# Mutating a nanobody against an MmcQ/YjbR family protein

The starting design was a 126-residue nanobody (VHH), modelled with all three CDR loops and part of its framework against an MmcQ/YjbR family DNA-binding protein from Micromonosporaceae. Every structure and every effect on binding described here was computed, not measured.

Target sequence: MVSPETVSSIALSLPGAHQSAHFDVTDFRVSNKIFCTLPKPGVMGMRIDVAEQAALISEDPATFSAPDNRYGQSGWTFVELATVDPAQLRELITDAWRRLASKKLQAELDEAAAS

Starting design: QVQLVESGGGLVQPGGSLRLSCAASGFESEGIEIIIMGWFRQAPGQGLEAVAAIFLILDTTYYADSVKGRFTISRDNSKNTLYLQMNSLRAEDTAVYYCAATSLDSSGGDGLEDYWGQGTLVTVSS

The two are predicted to dock like this:
């Protein structure tokens, strides 16, 4: 139930985030590091902590999957946009951004939320 | 120490075929995680055009409309080599072909790949 436009809106709302593309694949970056991607129609990709990745896949395998390779083993996770809960997705995107964002940028988000 | 080296360019007649290779080295030893590999081309006096790519995480492919059905990108993980099979070549395909790669921790600007080879010339001429 999430459109690629909704993914973009969530990602670009985060401090310091910008959109770019490589070989026409859209990605979203903070401090020029990728925190999520739109690698194909209907699918979003991001790195998630491996324990959380395993739990998500176990609890909702229709929505969450990992590639059968070293990327999946390191936490790279695919999210099916047709089935993901939008509030859950916002939380996951924000967490991916936090892993890469400077403390100053994180404080900007936290201050905006407190207002 | 990281390197992309193209080979397989040359002169071919219209309708002919060529296979380009790109050997990648040094990435694992430097701890660099490549997520996309692909090919760009630049005809004389023109800008760069993205031709084909493999998204390594998904093992999916991208092709420019101008080459769909004629070009096939593939990879040999055991040799860490990327290939571009070019069939039904046309004069318009004449260009320098560059291998390029994108890492997870990109240092390049928007729309630019992080790593580039030196290029290999493909000439399609009667």
């Amino acid at each position: 139930m999430v459109s690629p436009e909704t993914v973009s809106s969530i990602a670009l709302s985060l401090p310091g985030a910008h959109q770019s593309a490589h070989f026409d694949v859209t990605d979203f970056r903070v401090s020029n590091k990728i925190f999520c991607t739109l690698p194909k129609p209907g699918v979003m990709g991001m790195r998630i902590d491996v324990a959380e990745q395993a739990a998500l896949i176990s609890e909702d395998p229709a929505t969450f999957s990992a590639p059968d390779n070293r990327y999946g083993q390191s936490g790279w996770t695919f999210v099916e946009l047709a089935t993901v809960d939008p509030a859950q997705l916002r939380e996951l995107i924000t967490d991916a951004w936090r892993r890469l964002a400077s403390k100053k940028l994180q404080a900007e988000l936290d201050e905006a939320a407190a207002s | 120490q990281v390197q992309l080296v193209e080979s397989g360019g040359g002169l071919v007649q219209p309708g002919g075929s060529l296979r380009l290779s790109c050997a990648a080295s040094g990435f694992e030893s430097e701890g660099i995680e490549i997520i996309i590999m692909g090919w760009f081309r630049q005809a004389p006096g023109q800008g760069l055009e993205a031709v084909a790519a493999i998204f390594l995480i998904l093992d999916t492919t991208y092709y420019a409309d101008s080459v769909k059905g004629r070009f096939t990108i593939s990879r040999d993980n055991s040799k860490n080599t990327l290939y571009l099979q070019m069939n039904s070549l046309r004069a318009e395909d004449t260009a320098v072909y560059y291998c390029a790669a994108t890492s997870l921790d990109s240092s390049g600007g928007d729309g630019l790949e992080d790593y580039w080879g030196q290029g290999t010339l493909v000439t399609v001429s009667s």

Residues are numbered sequentially along each chain, without an antibody numbering scheme. The target's F23, in a loop, sat among the binder's I36, F40, A50, A53, Y62 and E113, while CDR3 met the neighbouring target residue H22. Another aromatic patch on the target, made of Y71, W76 and F78, lay against I57 and its neighbours in CDR2. From CDR1, E33 formed a salt bridge with the target's R47.

## Step 1: L104W

L104W, in CDR3, came out far behind the starting design in the prediction. The leucine had rested against the target's W76, and with tryptophan there the nanobody could no longer be placed reliably. Both side chains are hydrophobic, so the likely problem was fitting the large, rigid indole into the space available.

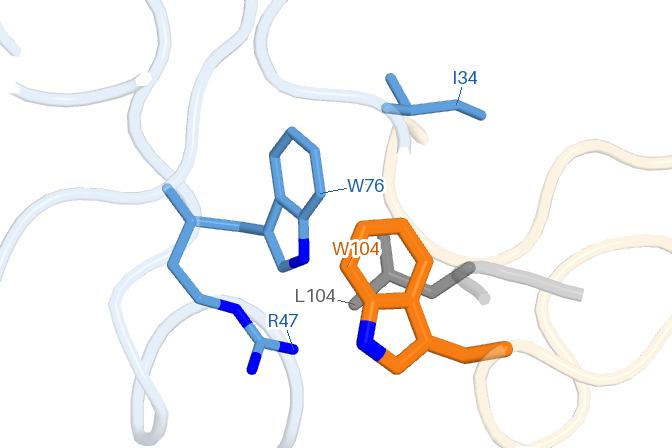
L104W beside the target's I34, R47 and W76, with the old side chain in gray, the new one in orange and target residues in blue. Only one of the repeated predictions is pictured each time, with dashes for its possible hydrogen bonds; only those that persist from model to model count as bonds in the text.

## Step 2: I57E

The CDR2 mutation I57E put the variant far behind in the prediction. I57 had lain against the target's Y71, W76 and F78, whereas the glutamate variant had no dependable pose. Burying a carboxylate among aromatic rings means stripping away its water with little in return, which probably explains the loss.

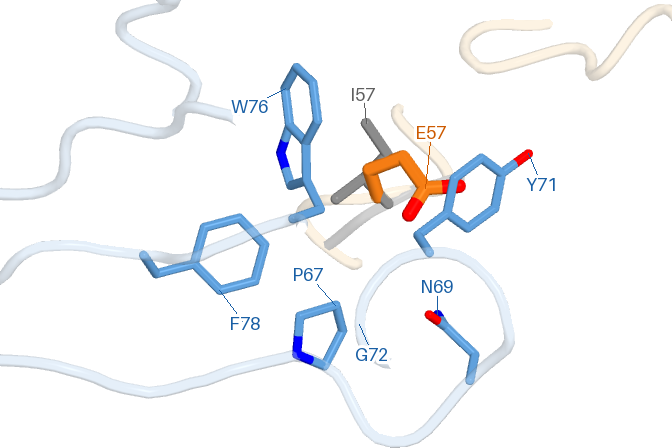
I57E laid onto the earlier design's pose, near target residues including N69, Y71, W76 and F78.

## Step 3: D110E

With D110E in CDR3, the design came out behind in the prediction. D110 had hydrogen-bonded to the target's H18, but the variant's placement was too uncertain to assign contacts. Glutamate keeps the charge and adds a methylene, suggesting that the reach of the side chain mattered here.

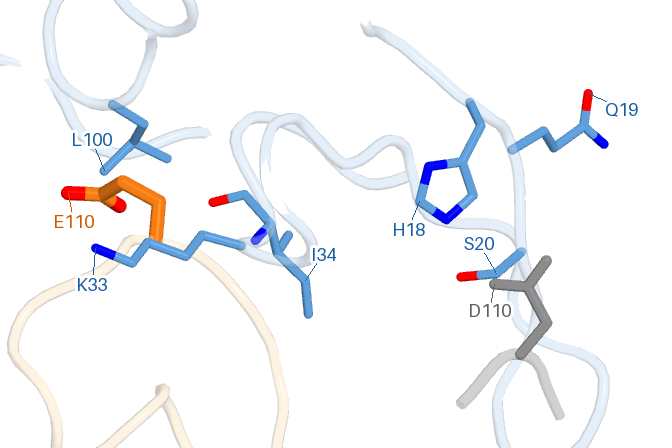
D110E laid onto the earlier design's pose, near target residues including H18, S20 and K33.

## Step 4: E33A

The prediction placed E33A, in CDR1, far behind the start. E33 had paired with the target's R47 and leaned on its Y71. Alanine has neither the charge nor the length for that salt bridge, a plausible reason why no convincing complex emerged.

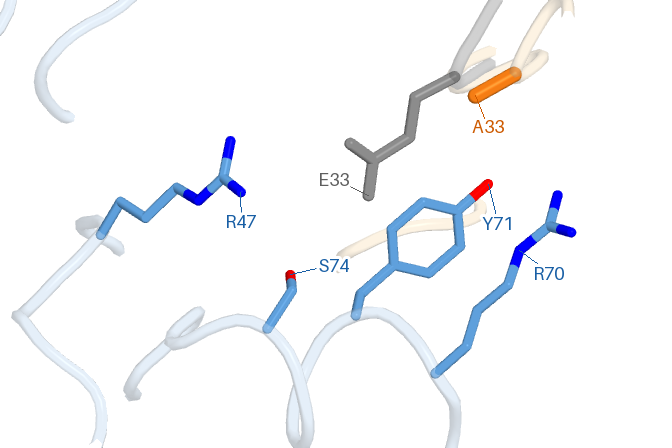
E33A with the target's R47, R70, Y71 and S74.

## Step 5: D105A

D105A, in CDR3, finished a long way behind in the prediction. The aspartate had only grazed the target's K33, yet without it the pose became uncertain. So slight a contact does not explain the result, although attraction to the lysine or support for the loop's shape may have been lost. The starting design remained the current lead.

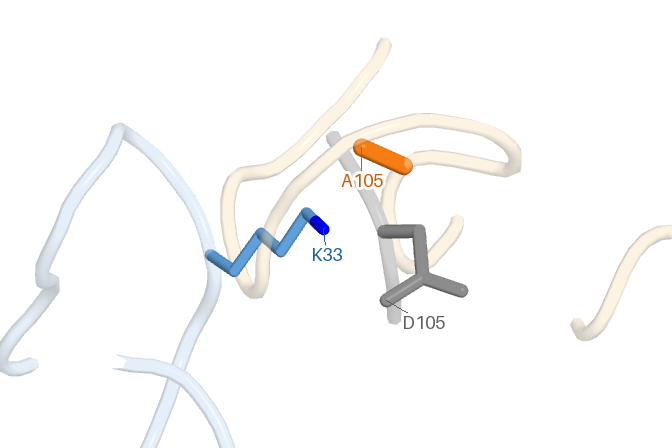
D105A laid onto the earlier design's pose, beside the target's K33.

## Step 6: I35Y

I35Y, in CDR1, came out ahead in the prediction and became the current lead. The isoleucine had only brushed the target's I34 and Y71. Tyrosine settled against the target's I34, a strand residue, and the binder's adjacent I36 gained contact with the target's H22. The longer, flat side chain probably covered a hydrophobic surface that isoleucine could hardly reach.

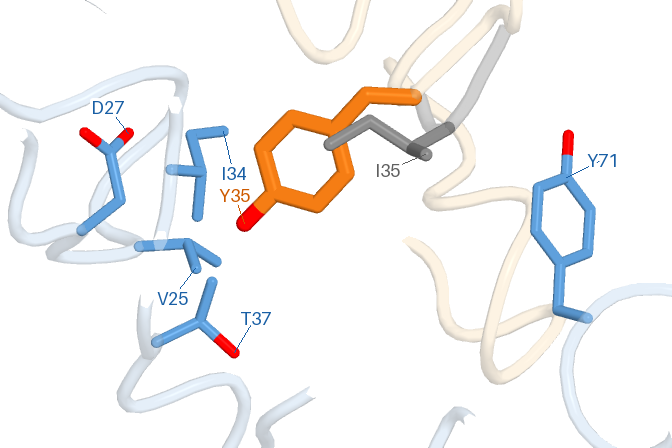
I35Y among the target's V25, D27, I34, T37 and Y71.

## Step 7: G108A

Adding G108A to the I35Y design left it about level in the prediction, and the mutation was not kept. In the current lead, this CDR3 glycine had made only marginal contact with the target's H22, R29 and N32. Alanine made no lasting contact. The binder's E113 gained a hydrogen bond and packing with the target's H22, without a net benefit.

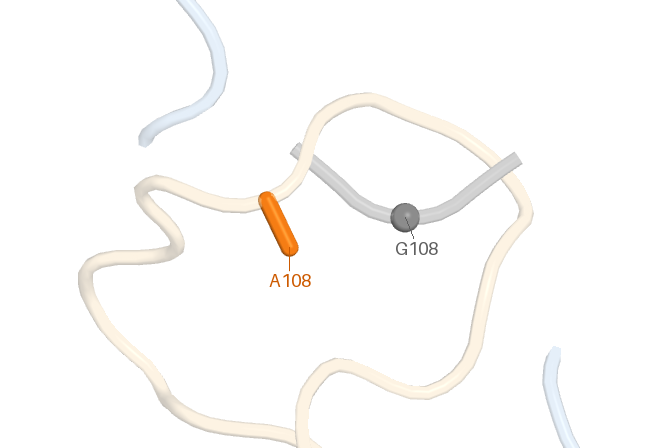
G108A with the old binder laid onto the new pose and no target residue close enough to draw.

## Step 8: I34P

The binder mutation I34P fell behind the current lead in the prediction. The backbone of this CDR1 residue had hydrogen-bonded to the target's Y71, which proline only skimmed. Proline lacks an amide hydrogen and restricts the backbone, and either property could have disturbed the loop.

The pose shifted as well. The binder's E33 traded its salt bridge with the target's R47 for contacts with R70 and Y71 on the target. The binder's Y35 moved from the target's I34 to its Y71, and the binder's F55 lost contact with the target's F23.

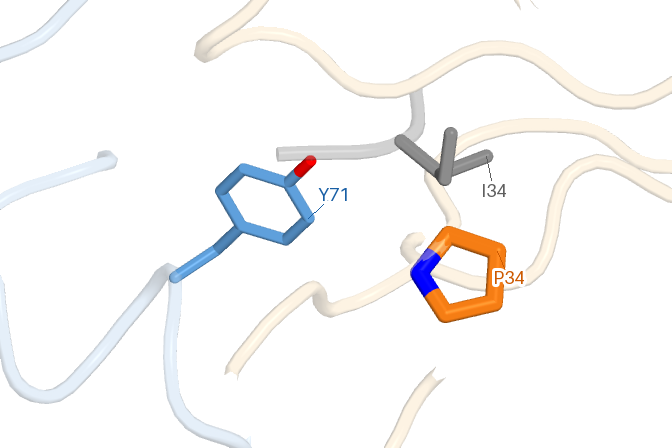
The binder's I34P beside the target's Y71.

## Step 9: L58T

L58T, in CDR2, moved far ahead in the prediction and joined I35Y in the current lead. Threonine lay against the target's P39 and F78, just as leucine had. The difference appeared nearby, where the backbone of the binder's L56 gained a hydrogen bond to the target's N69. A smaller, more polar residue may have let CDR2 settle into a better position.

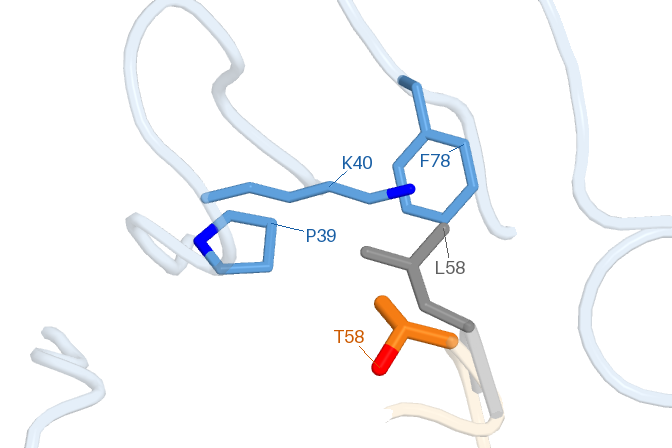
L58T with the target's P39, K40 and F78.

## Step 10: T58I

Changing the same position again, T58I, sent the design far behind in the prediction, so threonine stayed. Isoleucine still touched the target's P39 and F78, and the binder's I36 and F40 gained contact with the target's F23. However, the binder's L56 lost its bond to the target's N69, and its F55 left the target's H22. Isoleucine and threonine are both beta-branched, so threonine's advantage over both larger residues more likely came from its size or its hydroxyl.

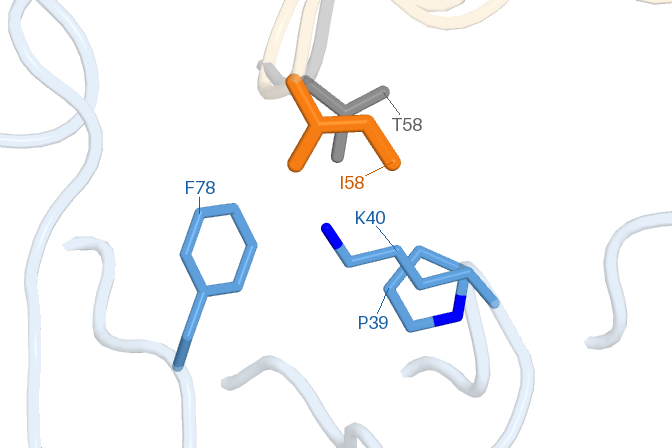
T58I with the target's P39, K40 and F78.

## Step 11: I34Y

I34Y in the binder's CDR1 came out far behind the current lead in the prediction. The isoleucine's backbone had bonded to the target's Y71, and the tyrosine variant gave no trustworthy pose. Tyrosine retains the backbone groups needed for that bond. Taken with I34P, this suggested that isoleucine helped hold the loop in a suitable shape.

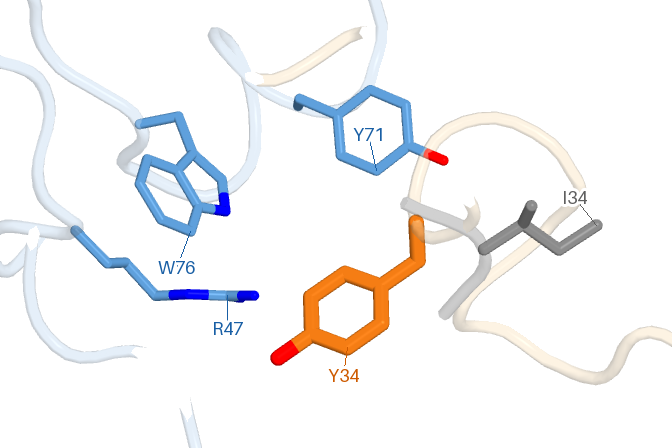
The binder's I34Y laid onto the earlier design's pose, near the target's R47, Y71 and W76.

## Step 12: Y35K

In the prediction, Y35K ended up behind by a wide margin. The tyrosine had covered the target's I34, while the lysine variant could not be positioned with any certainty. Lysine is long but flexible and charged, so reach alone seemed insufficient. Of the residues tried at binder position 35, the aromatic one suited this surface best.

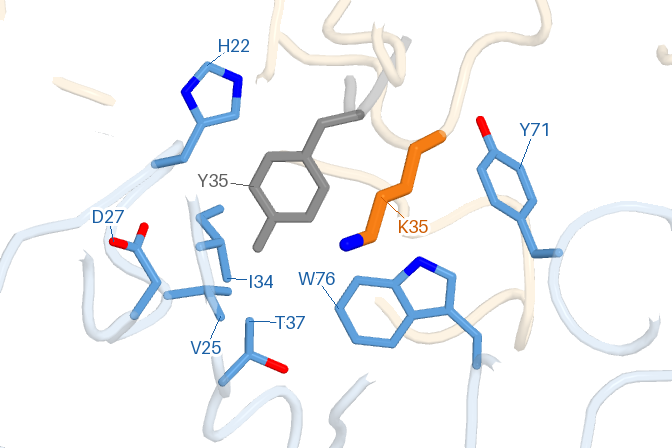
Y35K among target residues including V25, D27, I34 and Y71.

## Step 13: F55Y

F55Y, in CDR2, came out behind the current lead in the prediction. Phenylalanine had contacted the target's H22, F23 and V25, and tyrosine kept only V25. The bond from the binder's L56 to the target's N69 also disappeared. A new hydrogen bond from the binder's Y35 to the target's D27 did not compensate, nor did contact of the binder's I36 and F40 with the target's F23. The added hydroxyl probably displaced a closely fitted ring.

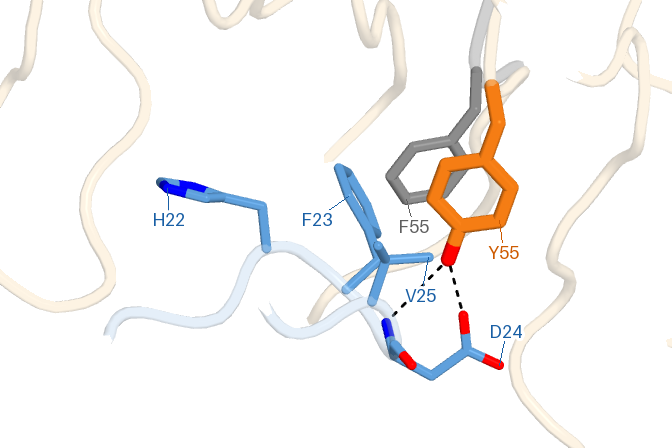
F55Y beside the target's H22, F23, D24 and V25.

## Step 14: S107P

S107P, in CDR3, roughly tied with the current lead in the prediction and was set aside. Serine had hydrogen-bonded to the target's N32 through both backbone and side chain, whereas proline hardly reached it. Those bonds to a target loop seemed to add little, perhaps because water could replace them.

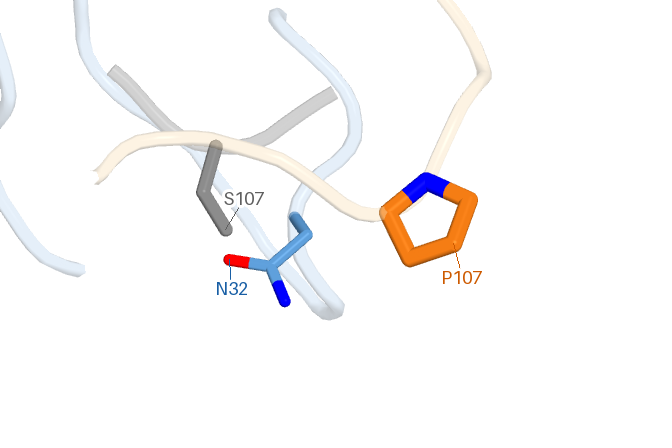
S107P near the target's N32, with the old binder laid onto the new pose.

## Step 15: G109F

The prediction put G109F, in CDR3, neither ahead nor behind, and glycine was retained. G109 had shared a backbone-to-backbone hydrogen bond with the target's A21. Phenylalanine found no consistent partner on the target. This part of the loop appeared able to accommodate a large side chain without making use of it.

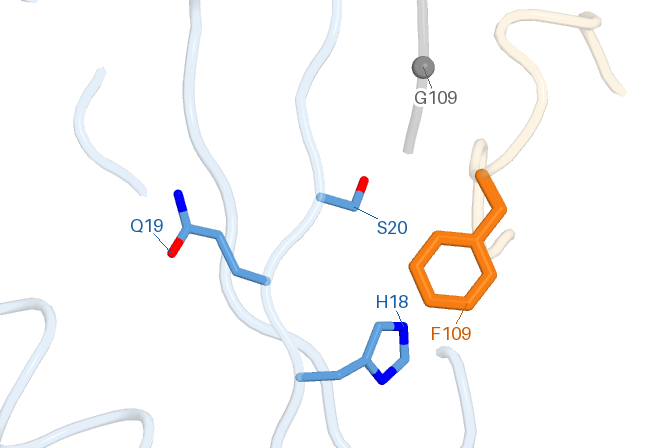
G109F near the target's H18, Q19 and S20, with the old binder laid onto the new pose.

## Step 16: E113F

With E113F in CDR3, the design pulled ahead in the prediction and became the current lead. Although E113 had touched the target in the starting design, it had no stable contact by this stage. Phenylalanine lay against the target's H22 and F23, whose rings probably suited an aromatic neighbour better than a carboxylate.

The preceding stretch of CDR3 also engaged. D110 met the target's S20, G111 formed a backbone-to-backbone hydrogen bond with the target's A21, and the backbone of L112 bonded to the target's H22. The new ring may have anchored the loop along this strand.

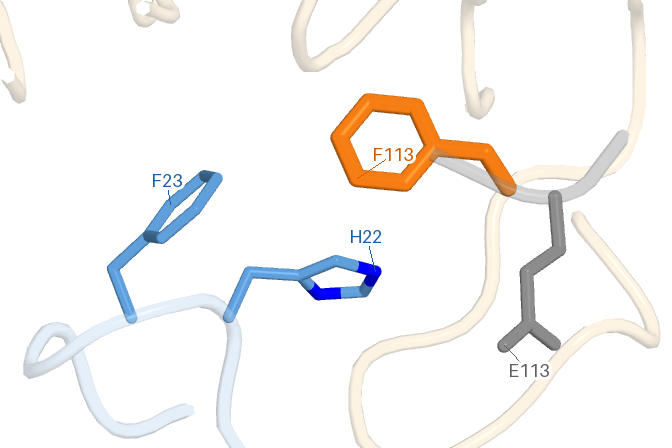
E113F beside the target's H22 and F23.

## Step 17: L104F

L104F came out about even with the current lead in the prediction and was not carried forward. Phenylalanine preserved leucine's backbone pairing with the target's I34 and its packing against that residue and the target's W76, and it also reached the target's Y71. The binder's D110 exchanged contact with the target's S20 for a backbone bond to its A21. A phenyl ring apparently fitted where an indole had not, although tryptophan was tried in an earlier design.

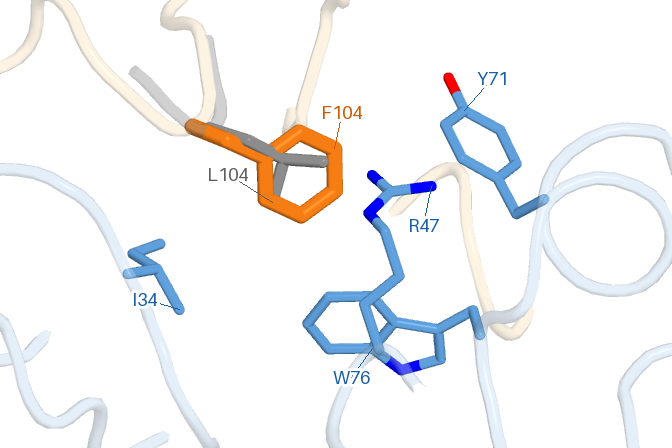
L104F with the target's I34, R47, Y71 and W76.

## Step 18: L56E

L56E, in CDR2, made no clear difference in the prediction, so leucine stayed. Glutamate kept both the backbone hydrogen bond to the target's N69 and the contact with its Y71. Unlike neighbouring binder position 57, this site tolerated a charge, perhaps because glutamate's methylenes could lie against the ring while its carboxylate stayed in water.

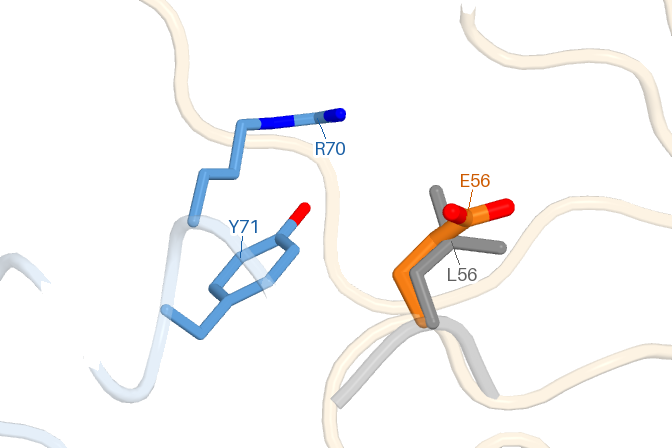
L56E beside the target's R70 and Y71.

## The final design and what the target wants

The best design was the one from step 16, carrying I35Y, L58T and E113F. It came out far ahead of the start in the prediction, with a confidently modelled interface.

Final design: QVQLVESGGGLVQPGGSLRLSCAASGFESEGIEIYIMGWFRQAPGQGLEAVAAIFLITDTTYYADSVKGRFTISRDNSKNTLYLQMNSLRAEDTAVYYCAATSLDSSGGDGLFDYWGQGTLVTVSS

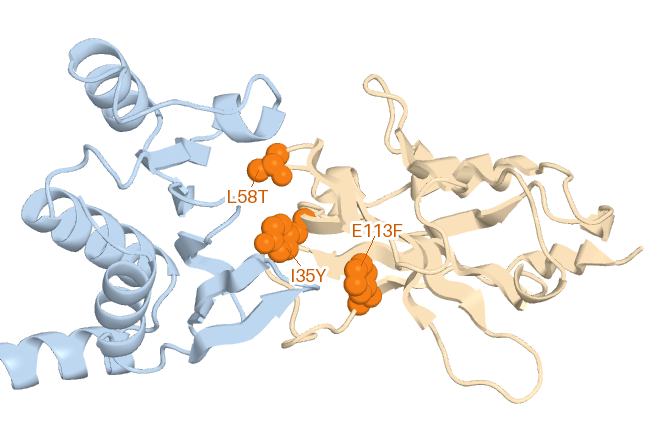
The whole final complex, with the target in pale blue, the binder in pale orange and the side chains changed by I35Y, L58T and E113F as orange spheres.

The predictions favored a binder that covered both aromatic patches on the target. Around the target's H22 and F23, that meant phenylalanines at binder positions 55 and 113, in a surface that also included the binder's I36, A50, A53, Y62 and T102. The target's Y71, W76 and F78 called for a hydrophobic residue at binder position 57, with leucine or phenylalanine at 104 spanning the target's W76 and I34. Elsewhere on the binder, the favored residues were tyrosine at 35, the small, polar threonine at 58, isoleucine at 34, aspartates at 105 and 110, and glutamate at 33 opposite the target's R47.

The predictions argued against charge at binder positions 35 and 57, at least as lysine and glutamate respectively, and against removing the acids at 33 and 105 or lengthening the one at 110. They also disfavored tryptophan at 104, an added hydroxyl at 55, larger aliphatic residues at 58, and proline or tyrosine at 34. Binder positions 56, 107, 108 and 109 each tolerated the mutation tried, which made them the likeliest places to vary the sequence at little cost to predicted binding.